# Reading an antibody interface on ribonuclease Sa

The antibody Fv followed here covers a loop-rich surface of guanyl-specific ribonuclease Sa, a small bacterial enzyme that cuts RNA. The patch is largely polar, with arginines and glutamines set among aromatic rings.

Target sequence: DVSGTVCLSALPPEATDTLNLIASDGPFPYSQDGVVFQNRESVLPTQSYGYYHEYTVITPGARTRGTRRIITGEATQEDYYTGDHYATFSLIDQTC

Starting antibody: VH: EVQLVQSGAEVKKPGSSVKVSCKASGGTFSNYAISWVRQAPGQGLEWMGVILPGFGTTNYAQKFQGRVTITADESTSTAYMELSSLRSEDTAVYYCARSGYSDLTLAYWGQGTLVTVSS VL: NFMLTQPHSVSESPGKTVTISCTRSSGEIIGYDVQWYQQRPGSAPTTVIYEGDMRASGVPDRFSGSIDSSSNSASLTISGLKTEDEADYYCQSSEGNKIILVFGGGTKLTVL

Computed backbone of the complex, before any changes:
């Protein structure tokens, strides 16, 4: 299950950068950005293949993609954040 | 714990086909990609293709396109790889591997199946 | 299409540290996740590192992975070498959002 809601302002500022790139449809820094997220452990609500897509949230100074991601759903304002490599997710509230 | 158990060794003649099975146990089968990887004697690992069992979607390495067919039976938690028009160069150990959280990783590996192609 | 190039072999003494490289021929390596697999003689491969630097479950912390963008390479580093670490090691990466996996040629690690 989703671990609740998190204000965008409480997330690393790179989360906002990622949301902006999603809104502009890139260009993205990683070839994996935008791939289908299959939700294999059913942590997010169950949906059809292709409903969720994942994007990297940059960790400054890291030499890998790190553990931070945003997962988009198809509903308006349906964006989830994970800082722990898909173990837990929070719904992003972009109004705070 | 996830285990992938493959069918036994096979000896085949050139021009024939082989079908290797890969049964998942001790964990879930659905929604995880199953790849097939082979290793000729003394050689490295070579990816052959993948199936997404819940969707039936497959993708094959170009080298094997037209000769390989990967299928899955969700009711028995078993994936299959069939390689046709066998040649001596197809002699190898064939592995199945299940993805981890990412489809691009291979987290769990079967024990391997030796297929020997000789006249 | 791309290739992953590994040294054919490396050797080092027990207790020492070894680094195995994996160089990507095209595309920036940072943009593609890299996995590392260990294959002991006569055995199936097992996963040691995924997504560049994440250790698989049960893998000791003396195994580490890293990415060096300047050389366009990934590295597997094994510290405190033990004789059971003697194995073949393969890196693996992918292309784009398709599931197309490519292995490096493999590196034989000898622990002398």
């Amino acid at each position: 299950d989703v671990s609740g809601t998190v204000c965008l302002s409480a997330l690393p500022p790179e989360a906002t950068d990622t949301l902006n790139l999603i809104a502009s449809d890139g260009p993205f820094p990683y070839s994996q950005d935008g791939v289908v997220f299959q939700n294999r452990e059913s942590v997010l609500p169950t949906q059809s293949y292709g409903y969720y897509h994942e994007y990297t949230v940059i960790t400054p100074g890291a030499r890998t993609r790190g553990t931070r991601r945003i997962i988009t759903g198809e509903a308006t304002q349906e964006d989830y954040y994970t800082g722990d490599h898909y173990a837990t997710f929070s719904l992003i509230d972009q109004t705070c | 714990e996830v285990q992938l158990v493959q069918s036994g060794a096979e000896v085949k003649k050139p021009g024939s086909s082989v079908k290797v099975s890969c049964k998942a146990s001790g964990g879930t089968f659905s929604n995880y990609a199953i790849s097939w990887v082979r290793q000729a004697p003394g050689q490295g690992l070579e990816w052959m293709g993948v199936i997404l069992p819940g969707f039936g979607t497959t993708n094959y390495a170009q080298k094997f396109q037209g000769r390989v067919t990967i299928t899955a039976d969700e009711s028995t938690s078993t994936a299959y790889m069939e390689l046709s028009s066998l040649r001596s160069e197809d002699t190898a150990v064939y592995y199945c591997a299940r993805s981890g959280y990412s489809d691009l990783t291979l987290a769990y590996w079967g024990q391997g199946t030796l297929v020997t192609v000789s006249s | 299409n791309f290739m992953l190039t590994q040294p054919h072999s490396v050797s080092e003494s027990p207790g020492k540290t070894v680094t195995i490289s994996c160089t990507r021929s095209s595309g920036e390596i940072i943009g593609y996740d890299v996995q590392w697999y260990q294959q002991r003689p006569g055995s199936a491969p097992t996963t040691v590192i995924y997504e560049g630097d994440m250790r698989a479950s049960g893998v000791p912390d003396r195994f580490s992975g890293s990415i060096d963008s300047s050389s366009n390479s990934a590295s597997l580093t094994i510290s405190g070498l033990k004789t059971e670490d003697e194995a073949d090691y393969y890196c693996q990466s992918s292309e784009g959002n398709k599931i197309i996996l490519v292995f490096g040629g493999g590196t034989k690690l000898t622990v002398l």

Every structure and every shift in binding described here comes from computation, not from experiment. Antibody residues are labelled heavy or light, and all others belong to the target. Numbering runs sequentially along each chain rather than following an antibody scheme.

In the starting model, the heavy chain lies over target Gln38, Arg40, Glu41 and Tyr49. The light chain covers Ser31 and Gln32, the stretch from Arg63 to Arg69, and His85. Each round makes one or more swaps in the parent, meaning the best design so far.

## Round 1

The swaps are heavy Tyr32 to Asp, light Gly31 to Ser and light Gly52 to Leu. Heavy Tyr32, in CDR-H1, rests against Arg40 and hydrogen-bonds to Glu41. Light Gly31, in CDR-L1, hydrogen-bonds through its backbone to Ser31, while light Gly52, in CDR-L2, grazes Thr64.

Computed binding goes down, and the parent stays. The variant has no reliable placement on the target. Losing the tyrosine's contacts or crowding either glycine site could be responsible, but the swaps cannot be separated.

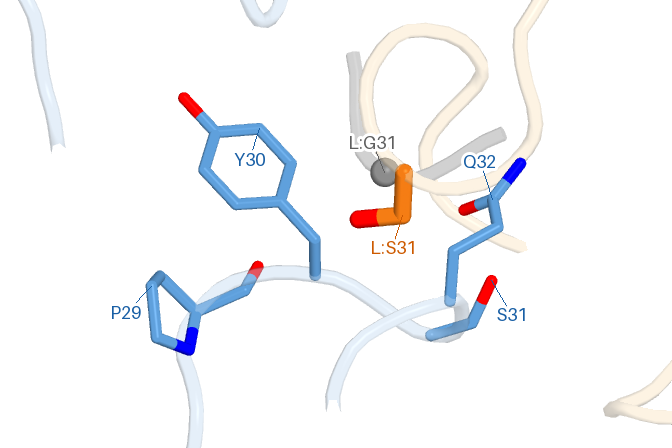
Light Gly31 to Ser is overlaid on the parent's pose near target Pro29 through Gln32, with the old side chain gray, the new one orange and the target residues blue. Each close-up shows one of several predicted models, with close polar atoms joined by dashes; only those that persist from model to model count as bonds in the text.

## Round 2

Light Glu51 to Arg reverses a charge in CDR-L2. The glutamate forms a salt bridge with Arg69, and it both touches and hydrogen-bonds to His85.

Predicted binding is much weaker, so the swap is dropped. No trustworthy complex emerges, but this swap stands alone. It probably replaces attraction to Arg69 with repulsion in an already positive region.

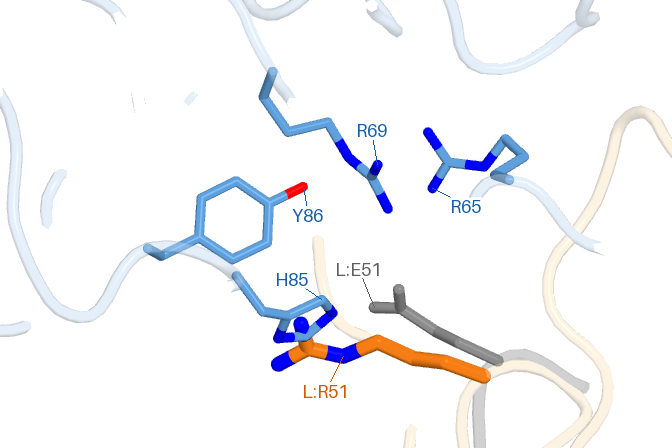
Light Glu51 to Arg is overlaid on the parent's pose beside target Arg65, Arg69, His85 and Tyr86.

## Round 3

Heavy Asp103 to Gly comes with light Asp33 to Gln. The heavy aspartate, in CDR-H3, hydrogen-bonds to Gln38 and pairs with Arg40. The light one, in CDR-L1, lies against Gln32 and pairs with Arg65.

The variant ranks far lower than the parent, and its contacts cannot be assigned with confidence. Both swaps remove a negative charge facing an arginine, although they need not matter equally.

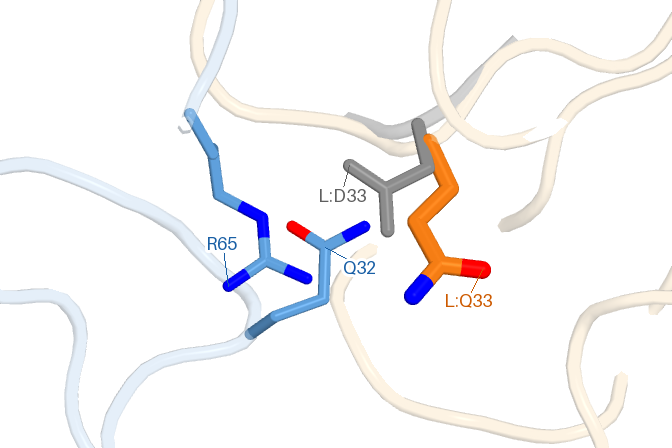
Light Asp33 to Gln is overlaid on the parent's pose next to target Gln32 and Arg65.

## Round 4

This round combines heavy Tyr101 to Met in CDR-H3 with light Tyr32 to Asn in CDR-L1. The heavy tyrosine contacts Glu41 and Tyr86, and its backbone hydrogen-bonds to Arg40. The light tyrosine leans on Ser31.

Computed binding is essentially unchanged, and the parent is kept. Heavy Met101 still touches Glu41 and Tyr86 but lacks the bond to Arg40, while light Asn32 hydrogen-bonds to Ser31. Elsewhere, light Met54 loses contact with His85. Neither ring seems essential when its replacement can offer packing or a polar contact.

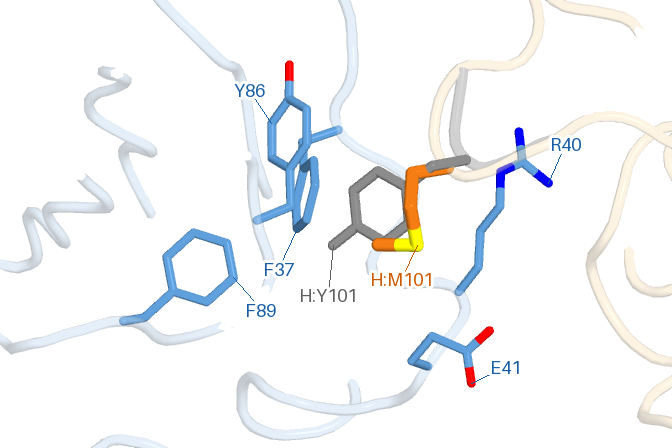
Heavy Tyr101 to Met is shown among target Phe37, Arg40, Glu41, Tyr86 and Phe89.

## Round 5

The swaps are heavy Gly100 to Gln, heavy Asp103 to Trp and light Met54 to Leu. In CDR-H3, the glycine only brushes Arg40, whereas the aspartate engages Gln38 and Arg40. The methionine, in CDR-L2, sits against Thr67 and His85.

In silico, this variant underperforms by a wide margin and is set aside without a dependable structure. Tryptophan may be too bulky beside Gln38, but either companion swap could contribute.

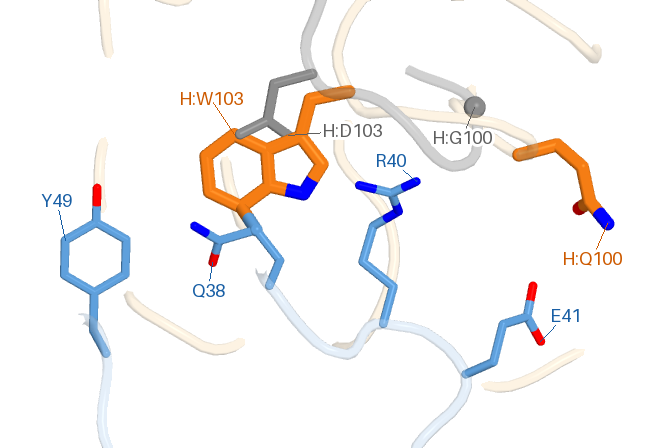
Heavy Asp103 to Trp and heavy Gly100 to Gln appear with target Gln38, Arg40, Glu41 and Tyr49.

## Round 6

Heavy Tyr101 to Trp joins light Gly31 to Pro and light Gly52 to Asp. The tyrosine meets Arg40, Glu41 and Tyr86. Light Gly31 bonds backbone to backbone with Ser31, and light Gly52 just reaches Thr64.

Computed binding goes down sharply, leaving the parent in place. The modelled complex is too uncertain to read. Proline is one suspect, because it lacks a backbone NH and restricts loop shape, which could disturb the pairing with Ser31.

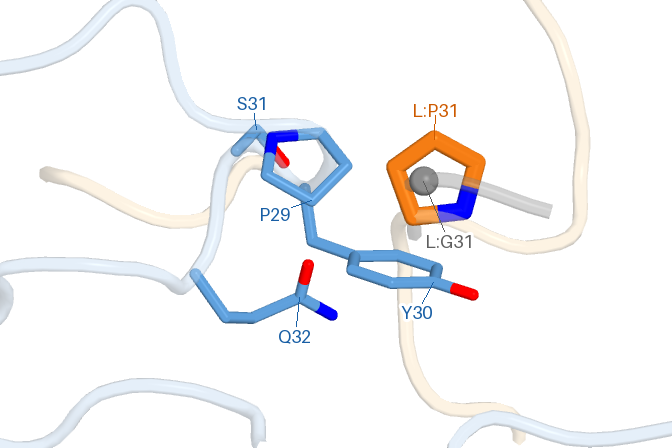
Light Gly31 to Pro is drawn beside target Pro29, Tyr30, Ser31 and Gln32.

## Round 7

Light Asp33 to Ser is the only swap. The aspartate contacts Gln32 and makes a salt bridge with Arg65.

The variant ranks much lower and is discarded. Although no clear binding geometry is predicted, a short, neutral serine presumably cannot replace the charge pairing. Losing this aspartate might also be enough to explain round 3.

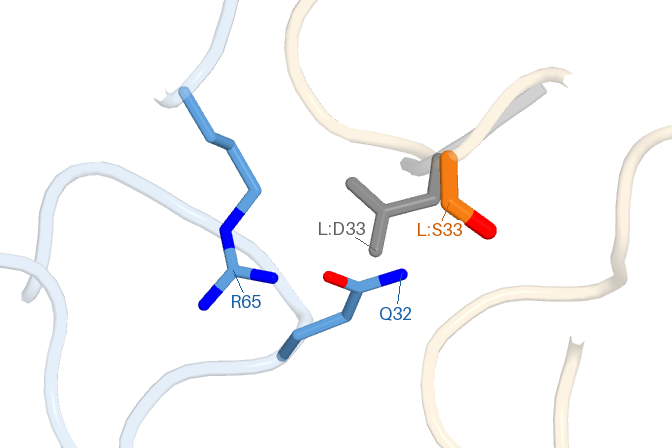
Light Asp33 to Ser is shown with target Gln32 and Arg65.

## Round 8

Heavy Phe55 to Leu, in CDR-H2, accompanies light Asp33 to Lys. The phenylalanine rests on Tyr49, and the aspartate faces Gln32 and Arg65.

Predicted binding is far weaker, so neither swap is kept. There is no reliable model to inspect, but a lysine facing Arg65 is the likelier cause, given the sensitivity seen in round 7.

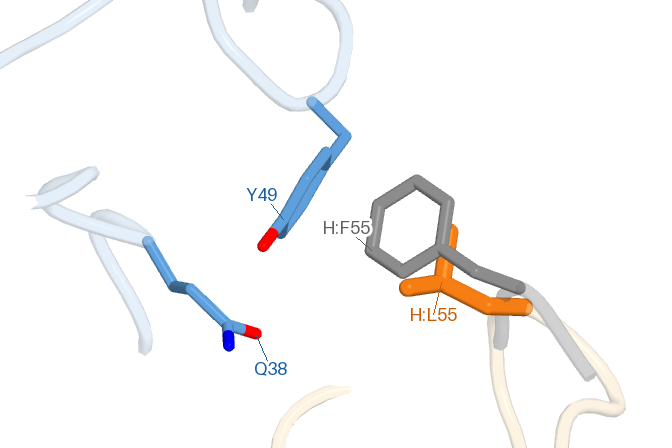
Heavy Phe55 to Leu appears near target Gln38 and Tyr49.

## Round 9

Here heavy Tyr32 to Val is paired with light Ser94 to Asp. The tyrosine contacts Arg40 and Glu41, while the serine, in CDR-L3, skims Gln32.

The pair underperforms the parent in silico and is dropped, with its placement unresolved. As in round 1, the tyrosine's contacts may be lost with nothing to replace them. The new charge near Gln32 could also be costly.

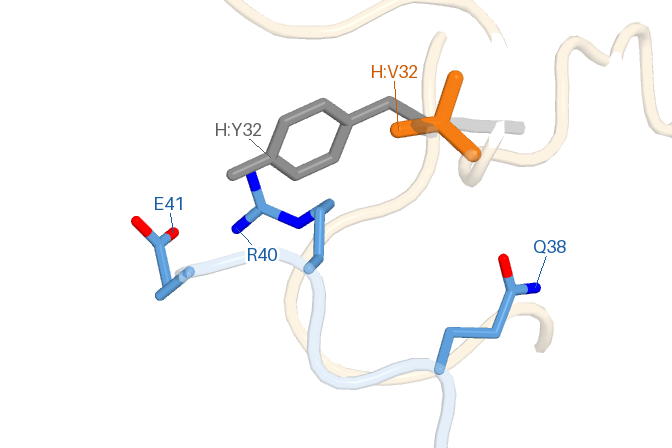
Heavy Tyr32 to Val is drawn with target Gln38, Arg40 and Glu41.

## Round 10

The swaps are heavy Asp103 to Asn and light Gly52 to Asn. The aspartate bonds to Gln38 and Arg40, and the glycine makes marginal contact with Thr64.

Computed binding goes down steeply, and the parent remains. No credible structure shows why. Every variant that enlarges light Gly52 has ranked lower, which suggests limited room there, but each also carries other swaps.

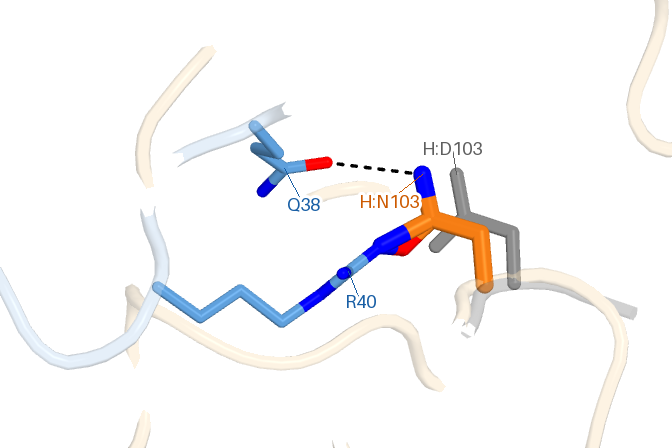
Heavy Asp103 to Asn is shown beside target Gln38 and Arg40.

## Round 11

Heavy Phe55 to Ile replaces the ring lying against Tyr49 with a branched aliphatic side chain.

The variant ranks about level with the parent, which is retained. Heavy Ile55 still meets Tyr49, while light Ile30 loses its contact with Arg63. An aromatic ring appears unnecessary at this heavy-chain position.

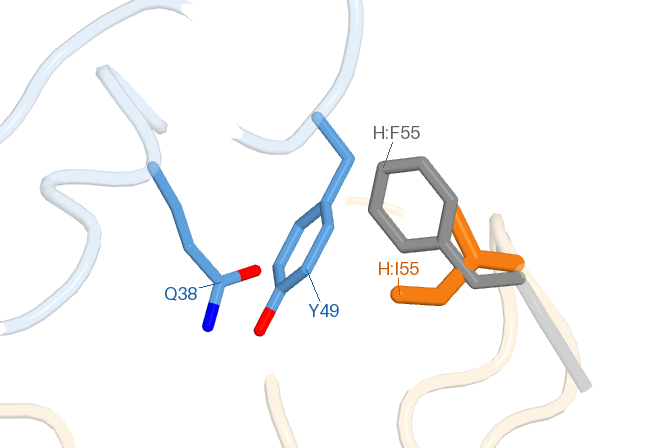
Heavy Phe55 to Ile appears with target Gln38 and Tyr49.

## Round 12

Heavy Tyr101 to Ile alters the residue that touches Glu41 and Tyr86 and bonds through its backbone to Arg40.

Predicted binding holds roughly steady, and the swap is not carried forward. Heavy Ile101 keeps the backbone bond and the Tyr86 contact but gives up Glu41. Together with round 4, this suggests that several hydrophobic shapes can serve beside Tyr86.

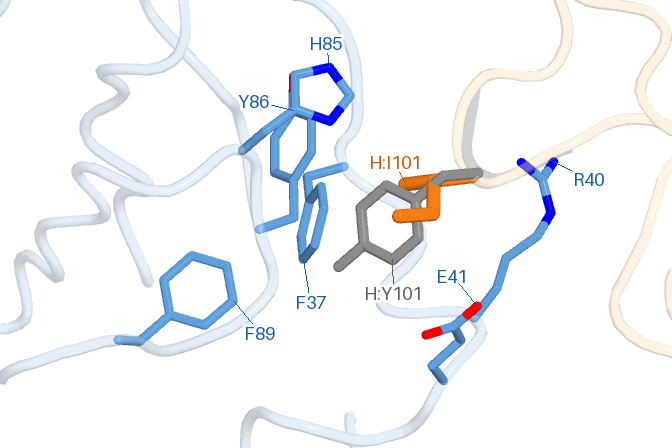
Heavy Tyr101 to Ile is drawn among target Phe37, Arg40, Glu41, His85, Tyr86 and Phe89.

## Round 13

Heavy Asp103 to Pro comes with light Gly31 to Tyr. The aspartate hydrogen-bonds to Gln38 and pairs with Arg40, while the glycine holds Ser31 through its backbone.

Predicted binding is much stronger, and this variant becomes the parent. Light Tyr31 preserves the backbone bonds to Ser31 and adds packing against Pro29 and Tyr30. Heavy Pro103 rests on Gln38, which gains hydrogen bonds to the backbones of heavy Ala33 and heavy Tyr101. Heavy Pro53 takes over from heavy Phe55 against Tyr49.

The salt bridge to Arg40 is therefore dispensable, at least in this combination. Proline may steady CDR-H3 in a shape that suits Gln38, as glycine, tryptophan and asparagine might not, while the tyrosine covers surface that glycine cannot reach. Neither swap can take the credit alone.

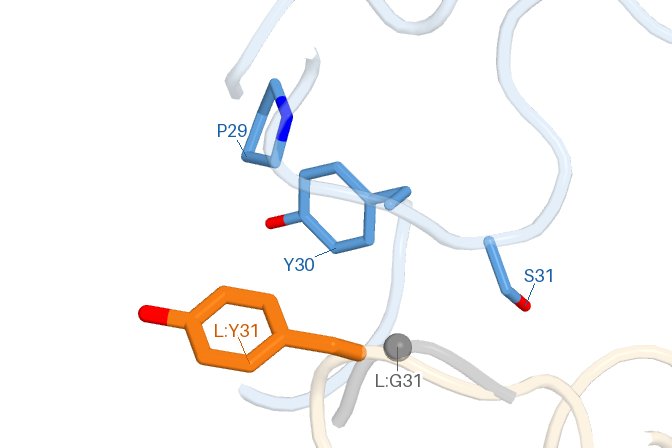
Light Gly31 to Tyr is shown beside target Pro29, Tyr30 and Ser31.

## Round 14

Light Met54 to Phe changes a CDR-L2 residue that, in the current parent, lies against His85.

Computed binding goes up, and the swap enters the parent. Light Phe54 touches Gly66 and Thr67 as well as His85. A broad, rigid ring probably covers this patch better than a flexible methionine does.

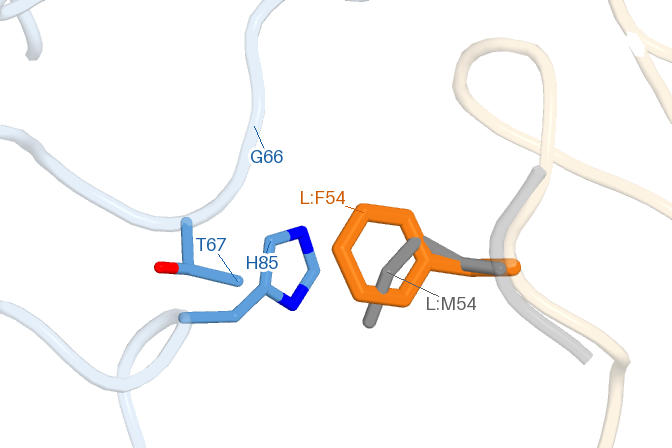
Light Met54 to Phe appears with target Gly66, Thr67 and His85.

## Round 15

The swaps are heavy Tyr32 to Ser, heavy Gly100 to Tyr and light Asn97 to Lys. In this parent, heavy Tyr32 lies against Gln38 and Arg40 and hydrogen-bonds to the Arg40 backbone. Heavy Gly100 bonds through its backbone to Gln38, and light Asn97, in CDR-L3, grazes Ser31.

The variant outperforms the parent in silico, and all three swaps are kept. Heavy Ser32 makes only glancing contacts, but heavy Tyr100 retains the bond to Gln38, lies against Arg40 and Glu41, and hydrogen-bonds to Glu41. Heavy Tyr101 gives up its packing on Arg40 and Glu41. Light Lys97 reaches Gly34, and light Gly96 gains a backbone bond to Ser31 as light Tyr31 loses one.

The new tyrosine may inherit the old one's role, a replacement missing in rounds 1 and 9, though the three effects are not isolated.

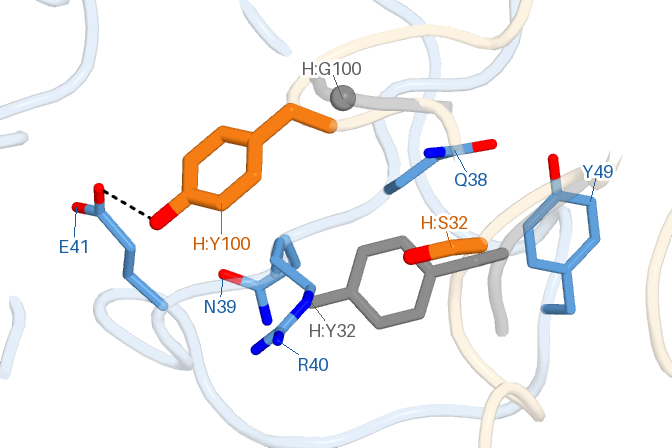
Heavy Tyr32 to Ser and heavy Gly100 to Tyr are drawn with target Gln38, Asn39, Arg40, Glu41 and Tyr49.

## The resulting design

The round 15 variant is the best overall and ranks far higher than the start. It carries heavy Ser32, heavy Tyr100, heavy Pro103, light Tyr31, light Phe54 and light Lys97.

Final antibody: VH: EVQLVQSGAEVKKPGSSVKVSCKASGGTFSNSAISWVRQAPGQGLEWMGVILPGFGTTNYAQKFQGRVTITADESTSTAYMELSSLRSEDTAVYYCARSYYSPLTLAYWGQGTLVTVSS VL: NFMLTQPHSVSESPGKTVTISCTRSSGEIIYYDVQWYQQRPGSAPTTVIYEGDFRASGVPDRFSGSIDSSSNSASLTISGLKTEDEADYYCQSSEGKKIILVFGGGTKLTVL

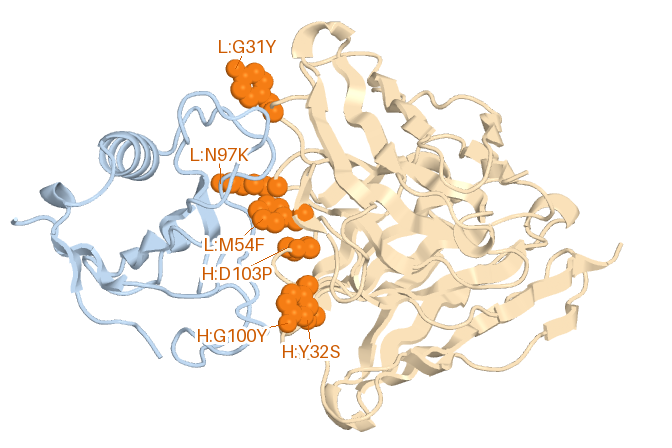
The whole final complex shows the target in pale blue and the antibody in pale orange, with side chains that differ from the start as orange spheres.

## What this target wants from a binder

The predictions most clearly favor acidic side chains at light 33 and light 51, facing target Arg65 and Arg69. They also favor an aromatic ring at light 54, against Thr67 and His85. Each of these preferences is supported by a swap made alone.

Combined swaps support a tyrosine at light 31 that covers Pro29 and Tyr30 while keeping the backbone pairing with Ser31. They likewise support proline at heavy 103 beside Gln38, and a tyrosine against Arg40, supplied from heavy 100 in the final design. Heavy 55 and heavy 101 are more forgiving, and both accept isoleucine with little predicted change.

The predictions argue against neutralizing light Asp33 or placing positive charge opposite Arg65 and Arg69. With less certainty, they also disfavor proline at light 31, larger residues at light 52, and removing heavy Tyr32 without another ring to take its place.